An antibody against a bacterial hemerythrin-like protein

The surface this antibody covers is a patch of helices on a bacterial hemerythrin-like domain-containing protein, where tyrosines lie among acidic and basic side chains. The binder is an Fv, the paired variable domains of a heavy and a light chain. Every structure and outcome here is computed, so each effect on binding is a plausible estimate and not a measurement.

Target sequence: MAIVCWDGSLKIGVEAVDAQHRYLFEIINNMQGKLALGHASEALLDGLDSMRTYARYHFETEEGLLEEQGYPELRAHRQAHQEFLEALERLSGQAASPELAHQALGFLLSWLAGHIQAMDGRYAPFLAERGVR

Starting antibody: VH: QVQLQESGAELMKPGASVKLSCKTSGYNLTKYVMEWLKQRPGHGLEWVGEIFVQMAAEKYNEKFKGRATFTADTSSNMAYMQLSSLTTEDSAIYYCARVDYNSFKGIDYWGQGTSVTVSS VL: DIVMTQSPSSLSVSAGEKVTLSCKSSQSLVDYDDKKNYLAWYQQKPGQAPKLLIYGASTRASGVPDRFTGSGSGTDFTLTISSVQAEDLAVYYCQNTQFRPRTFGAGTKLELK

The two are predicted to dock like this:
């Protein structure tokens, strides 16, 4: 079963950001694959650990670009990122189970796609006007 | 097991460019952040910047931005730092170092260092 | 940039003495999300590259002797060597691993009398 993940409609127009977004979707696809094989605990534990590490690195990349360019809504953007990382910590603190793994997968997919479209999409024209690619 | 082996000493003139190499073994170069650091006698350690191949990212200390460039050749397990427009202030020992970003975001393995001397 | 201030700059002691090295950061190194302190200590012996000693402010790296203890949180950190050995002659650096640039302290040089 394939997830509808990253595609061109999610592109922001900054090469590093787009590459990093694609990799975060790959983590979600790997979790889905492990769940489909019945490896729910591995999917959850490995998936949440990978997502926390690489999403944190990615957020630092985005926030750094936005800070350099003086993006007016940087504070709100950082807050959204912090709330996501806090949610990952709460999920990681719970006992692993197939139900939690499905719940986590659904949360990750929904959050990542929604955040890119709504909040990252909002900064895209700001960066484009400043020649950030 | 994990090793970072740096290139040999460099004697350079002001205005030139130098490319330092770091050969990695015992781990996957693409999966870990690599930092580059500068150490001058009496000045301690200074962070030059980092490269993370998996995330298509390079980040530089502003003091070196525009002069330092990080690259990697994953097929040969090699990382590189090029530093241009050299001055005598660039005379230092330069380290490549592996970062354990997953646990503590700090350096767990260091190269042995490459000495760069810039003199007229 | 986060300023890391180490004290003292140098210290001369006899073998077997207890030493305490200070490292202070200009901002808290506690990560908001995971509540961990992102502070590392390194030991650099003469003629060698630095070596990881302590990470997360208080966790000993593999192979580091029990006489080395890291403590503190937020902005104030301490490295304690309970009984100094001859092989502990080195410069000790703390590093901010929370913020970029990943700044280091100026180091504390430990010498034997």
């Amino acid at each position: 079963m394939a997830i509808v993940c990253w595609d061109g409609s999610l592109k922001i127009g900054v090469e590093a950001v787009d590459a990093q977004h694609r990799y975060l979707f790959e983590i979600i696809n790997n979790m889905q694959g492990k769940l489909a094989l019945g490896h729910a605990s591995e999917a959850l534990l490995d998936g949440l650990d990978s997502m926390r590490t690489y999403a944190r690195y990615h957020f630092e990349t985005e926030e750094g670009l936005l800070e350099e360019q003086g993006y007016p809504e940087l504070r709100a953007h950082r807050q959204a990122h912090q709330e996501f990382l806090e949610a990952l910590e709460r999920l990681s603190g719970q006992a692993a189970s197939p139900e939690l793994a499905h719940q986590a997968l659904g949360f990750l997919l929904s959050w990542l796609a929604g955040h890119i479209q709504a909040m990252d999409g909002r900064y895209a024209p700001f960066l484009a006007e400043r020649g950030v690619r | 097991q994990v090793q970072l082996q740096e290139s040999g000493a460099e004697l350079m003139k002001p205005g030139a460019s130098v490319k330092l190499s770091c050969k990695t073994s015992g781990y996957n170069l693409t999966k870990y952040v690599m930092e580059w650091l500068k150490q001058r006698p009496g000045h301690g350690l200074e962070w030059v910047g980092e490269i993370f191949v998996q995330m298509a990212a390079e980040k530089y200390n502003e003091k070196f931005k525009g002069r330092a460039t990080f690259t990697a050749d994953t097929s040969s397990n090699m990382a590189y730092m090029q530093l241009s427009s050299l001055t005598t202030e660039d005379s230092a020992i330069y380290y490549c170092a592996r970062v354990d970003y997953n646990s503590f975001k700090g350096i767990d393995y260091w190269g042995q260092g490459t000495s760069v001397t810039v003199s007229s | 940039d986060i300023v890391m201030t180490q004290s003292p700059s140098s210290l001369s002691v006899s073998a077997g003495e207890k030493v305490t090295l200070s490292c202070k950061s200009s901002q808290s190194l506690v990560d908001y999300d995971d509540k961990k302190n992102y502070l590392a200590w390194y030991q650099q012996k003469p003629g060698q590259a630095p070596k990881l000693l302590i990470y997360g402010a208080s966790t000993r790296a593999s192979g580091v002797p029990d006489r080395f203890t890291g403590s503190g949180s937020g902005t104030d950190f301490t490295l304690t060597i309970s009984s100094v050995q001859a092989e502990d002659l080195a410069v000790y650096y703390c590093q901010n691993t929370q913020f970029r640039p990943r700044t280091f302290g100026a180091g504390t040089k430990l010498e034997l009398k």

Residues are numbered sequentially along each chain, not by an antibody scheme. Each candidate is built on the working design, the best so far, and compared with it.

The first candidate is heavy-chain K59->I, in CDR-H2, and its predicted effect on binding is unfavorable. The lysine lies against target Y57 and T61 and hydrogen bonds to T61, while isoleucine hardly reaches either. Light-chain R100 also shifts, gaining a hydrogen bond to target T61 but losing its salt bridge to target E60. A long side chain with a polar tip seems to fit better here.

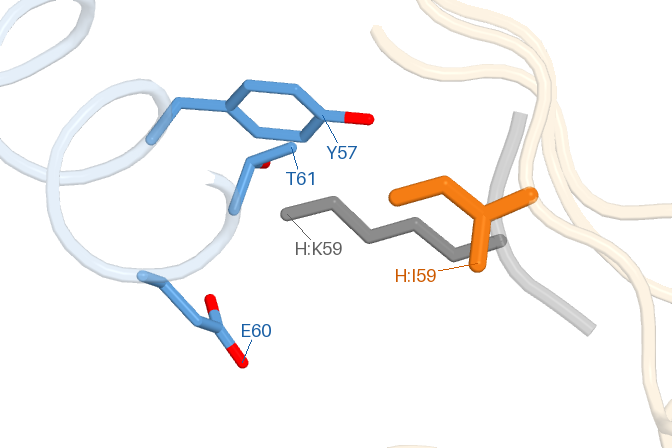
Heavy-chain K59->I near target Y57, E60 and T61, with the old side chain in gray, the new one in orange and target residues in blue. The close-ups each come from a single predicted structure, whose polar contacts are dashed; only those that persist from model to model count as bonds in the text.

The variant combining heavy-chain Q54->F and M55->V is expected to bind far less strongly. In the working design, both CDR-H2 residues touch target Y23 and Y54, and the methionine also reaches target Q20, Y57 and H58. The variant has no reliable placement on the target, so neither substitution can be singled out as the cause.

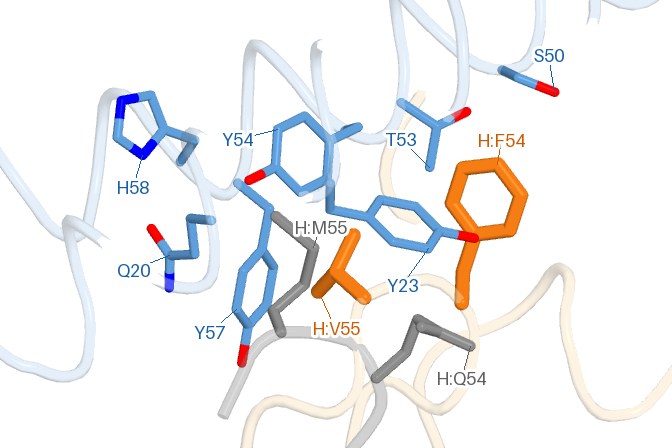
Heavy-chain Q54->F and M55->V with target Q20, Y23, Y54, Y57 and H58.

The binder with heavy-chain K59->F is predicted to fall far short of the working design. Its position on the target is too uncertain to show new contacts. Like isoleucine, phenylalanine cannot supply the lysine's hydrogen bond to target T61, and its rigid ring may also be hard to accommodate. The starting antibody remains the working design.

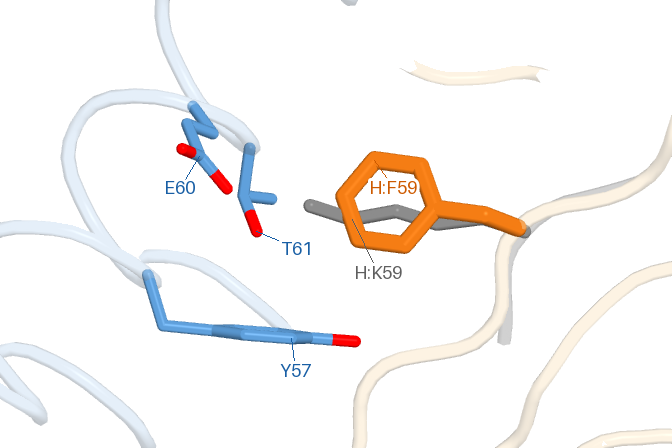
Heavy-chain K59->F, laid onto the earlier design's pose, beside target Y57, E60 and T61.

Versus the working design, heavy-chain Q54->G is expected to bind better. Glycine gives up most of the glutamine's contact with target Y23 and Y54, but neighboring CDR-H1 engages. The backbone of heavy-chain T30 hydrogen bonds to target Y54, and heavy-chain K31 gains a salt bridge to target D46 and a hydrogen bond to target S50. Removing the side chain may let these loops settle closer, outweighing contacts lost with target T53 and L85. The substitution is kept.

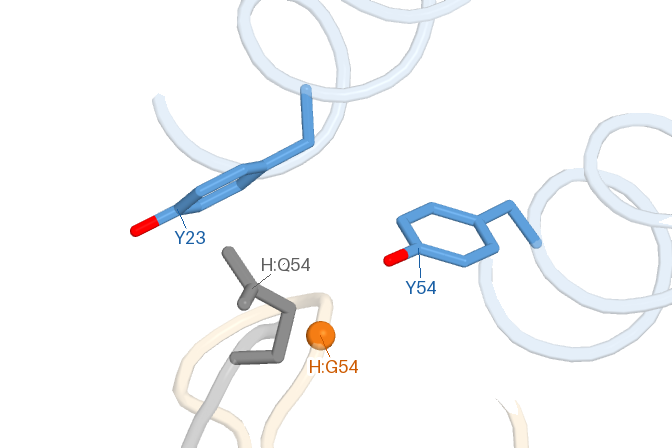
Heavy-chain Q54->G beside target Y23 and Y54.

In the heavy-chain Y101->D variant, the modelled hold on the target is far weaker. This CDR-H3 tyrosine rests against target R56, Y57 and E60, with hydrogen bonds to R56 and E60. Aspartate trades all of that for a salt bridge to target R52, apparently a poor replacement for the ring's broad contact.

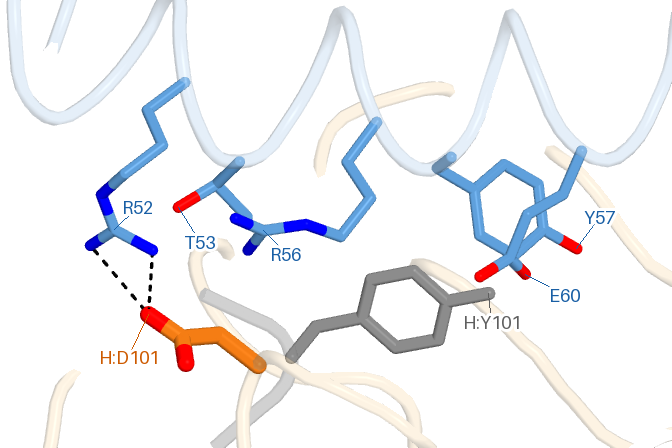
Heavy-chain Y101->D with target R52, R56, Y57 and E60.

On this prediction, heavy-chain M55->T would make binding much weaker. Methionine nestles among target Q20, Y23, L24, Y54, Y57 and H58, a largely aromatic site suited to a flexible, nonpolar side chain. With threonine, no dependable bound arrangement emerges. Threonine is short and branched, like the valine tried earlier, and probably cannot fill the space.

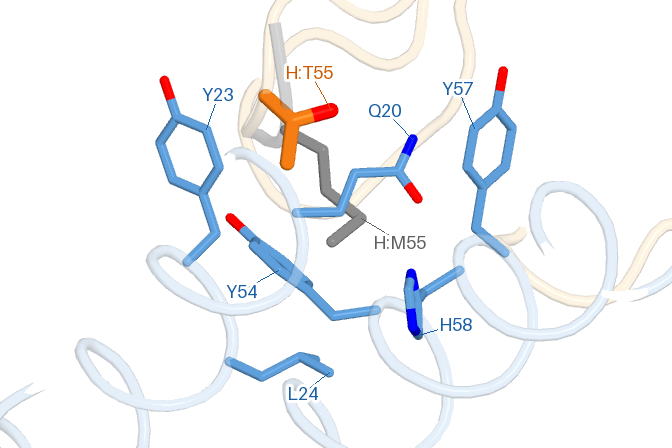
Heavy-chain M55->T, laid onto the earlier design's pose, among target Q20, Y23, L24, Y54, Y57 and H58.

For heavy-chain F52->S, the computed effect on binding is strongly unfavorable. The CDR-H2 phenylalanine presses against target T53, Y54 and Y57, whereas the serine variant cannot be placed with confidence. A small polar group presumably cannot cover the tyrosines as a ring does.

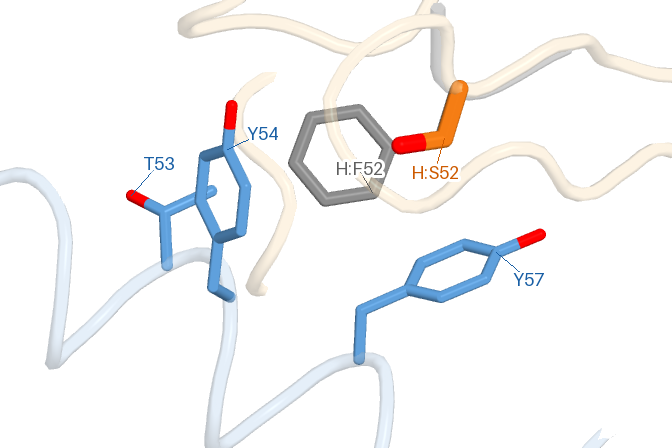
Heavy-chain F52->S, laid onto the earlier design's pose, with target T53, Y54 and Y57.

The candidate with light-chain D34->G and R100->K is predicted to bind more strongly. In CDR-L1, glycine drops the aspartate's salt bridge to target R56. In CDR-L3, lysine preserves the arginine's bridge to target E60. Elsewhere, light-chain Y32 meets target R78 and heavy-chain K105 no longer sits near the like charge of target R56, although contacts with target D46 and H58 are lost. Reduced repulsion may help, but the gain cannot be assigned to either substitution alone. Both enter the working design.

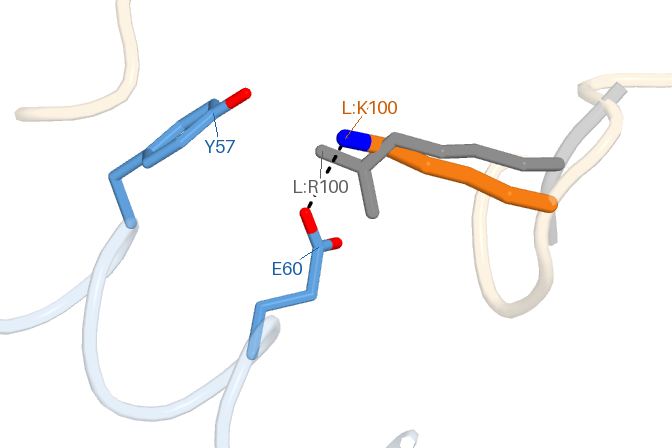
Light-chain R100->K near target Y57 and E60.

The binder with heavy-chain G54->Y is predicted to underperform the working design. At this stage the glycine backbone hydrogen bonds to target Y54, and the new ring leans on that residue instead. Since glycine also outdoes glutamine, room for the backbone to approach seems more valuable here than side-chain contact.

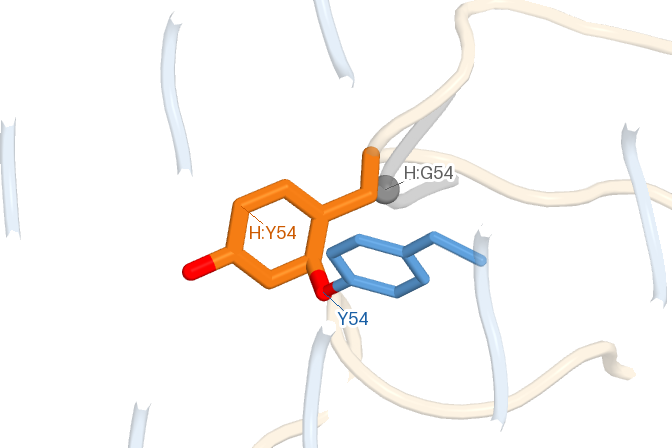
Heavy-chain G54->Y beside target Y54.

Compared with the working design, heavy-chain Y101->S is expected to bind far worse. Serine only grazes target R52 and T53, giving up the tyrosine's contacts with target R56, Y57 and E60. A new hydrogen bond from heavy-chain S103 to target E60 does not make up the difference. As with aspartate, the likely problem is the missing ring.

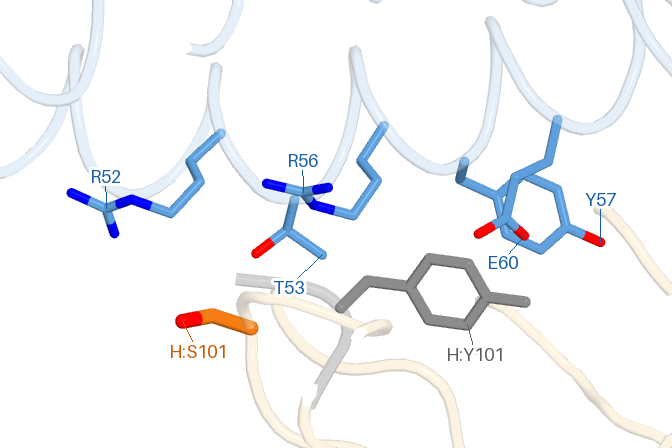
Heavy-chain Y101->S with target R52, T53, R56, Y57 and E60.

With heavy-chain N102->Q, the binder's predicted hold on the target is stronger. The CDR-H3 asparagine simply rests against target R52. Glutamine keeps that contact and hydrogen bonds to target D49, R52 and T53, including the backbone of D49. Its extra methylene seems to bring the amide within reach of these polar partners. Heavy-chain K31 also regains its salt bridge to target D46, and this candidate becomes the working design.

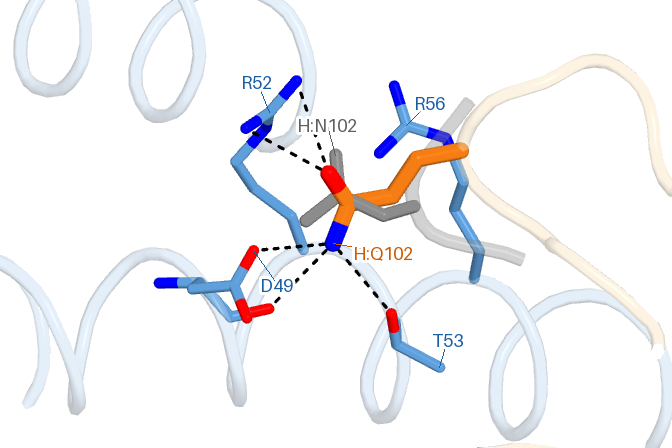
Heavy-chain N102->Q among target D49, R52, T53 and R56.

As modelled, light-chain R102->G would weaken binding. The CDR-L3 arginine forms a salt bridge with target E60, while glycine makes no lasting contact. Heavy-chain K59 picks up a bridge to E60, apparently without compensating, and light-chain D33 comes near the like charge of target E86.

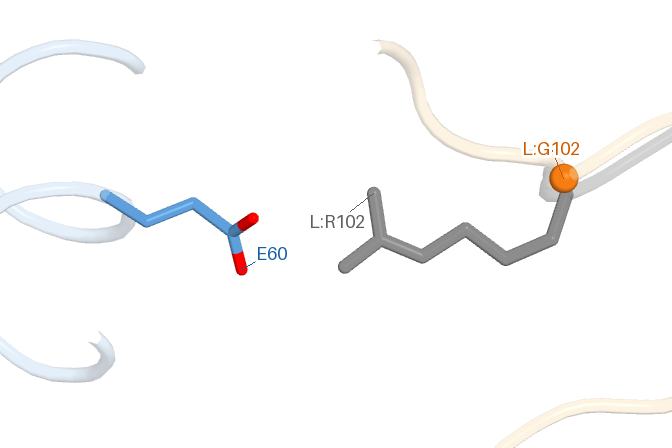
Light-chain R102->G near target E60.

The predicted effect of light-chain K100->V on binding is strongly unfavorable. Valine loses the lysine's salt bridge to target E60, and heavy-chain K59 again steps in. The disturbance spreads, however: heavy-chain E50 loses its hydrogen bond to target Y57, heavy-chain Y101 its packing against target E60, and heavy-chain Q102 its bond to the backbone of target D49. A positive charge here may help align the wider interface.

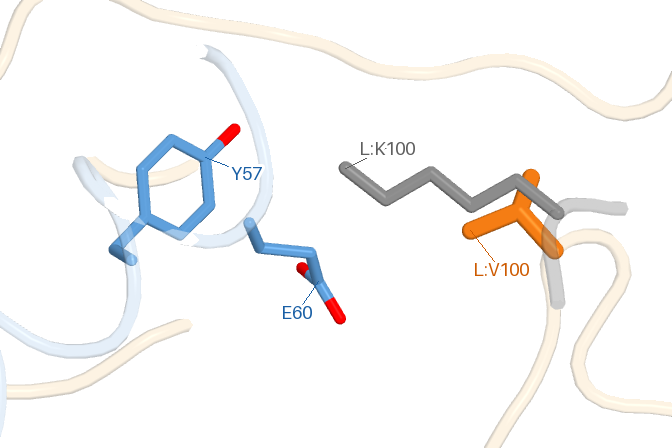
Light-chain K100->V near target Y57 and E60.

The light-chain Y32->D variant is expected to bind about as strongly as the working design. Aspartate maintains this CDR-L1 position's contact with target R78 and adds a salt bridge to it. Meanwhile, light-chain D33 approaches target E86, and their repulsion may offset the benefit. The tyrosine stays.

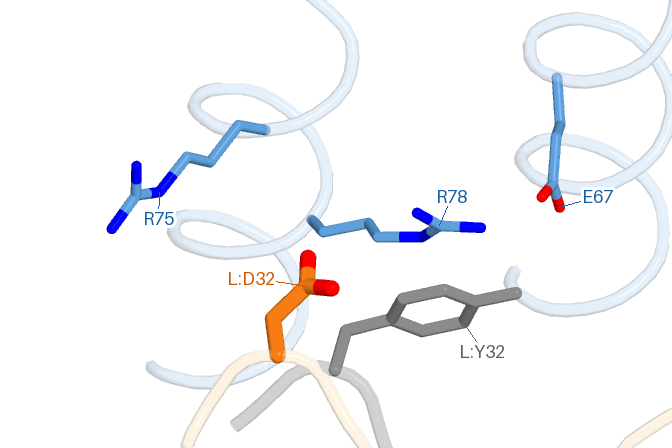
Light-chain Y32->D with target E67, R75 and R78.

The binder with light-chain Q98->K is predicted to roughly match the working design. Both glutamine and lysine at this CDR-L3 position merely brush target E60, suggesting that an added positive charge does little unless it is placed to pair. The substitution is not kept.

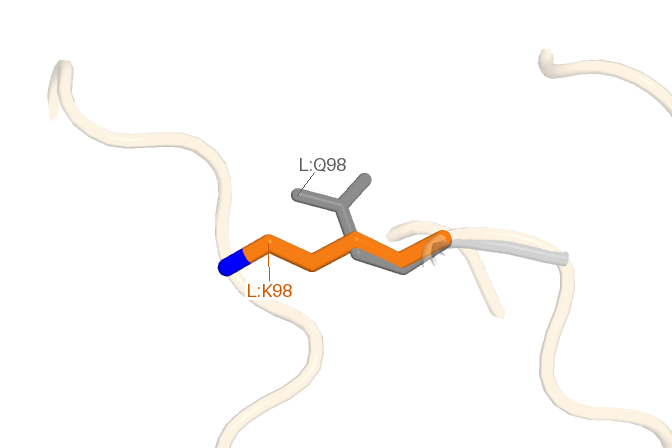
Light-chain Q98->K, with no target residue close enough to be drawn.

The best design overall carries heavy-chain Q54->G and N102->Q with light-chain D34->G and R100->K. It is predicted to bind far better than the starting antibody, and its interface is modelled with confidence.

Final antibody: VH: QVQLQESGAELMKPGASVKLSCKTSGYNLTKYVMEWLKQRPGHGLEWVGEIFVGMAAEKYNEKFKGRATFTADTSSNMAYMQLSSLTTEDSAIYYCARVDYQSFKGIDYWGQGTSVTVSS VL: DIVMTQSPSSLSVSAGEKVTLSCKSSQSLVDYDGKKNYLAWYQQKPGQAPKLLIYGASTRASGVPDRFTGSGSGTDFTLTISSVQAEDLAVYYCQNTQFKPRTFGAGTKLELK

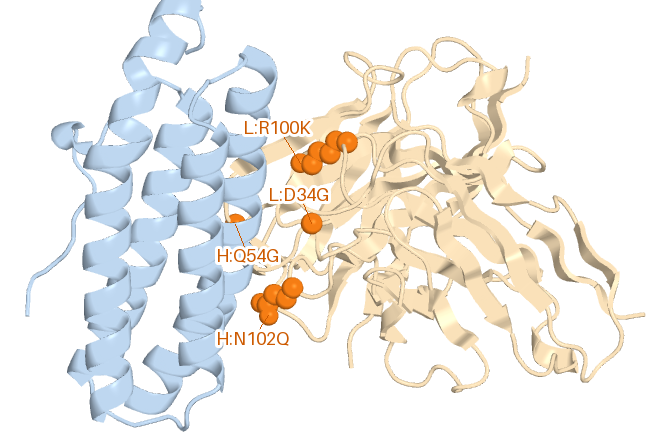
The whole final complex, with the target in pale blue, the binder in pale orange and side chains that differ from the start as orange spheres.

Against this target, the predictions favor large nonpolar or aromatic side chains over the patch formed by target Y23, Y54 and Y57. Heavy-chain F52, M55 and Y101 provide them, and small polar replacements fare very badly. Beside them, glycine is preferred to bulk at heavy-chain position 54, and glutamine at heavy-chain position 102 has the reach to hydrogen bond with target D49, R52 and T53.

The predictions also favor long, positively charged side chains around target E60, supplied by light-chain K100 and R102 alongside heavy-chain K105. They argue against removing either light-chain charge or replacing heavy-chain K59 with a hydrophobic residue, and they show no clear gain from the charges tried at light-chain positions 32 and 98.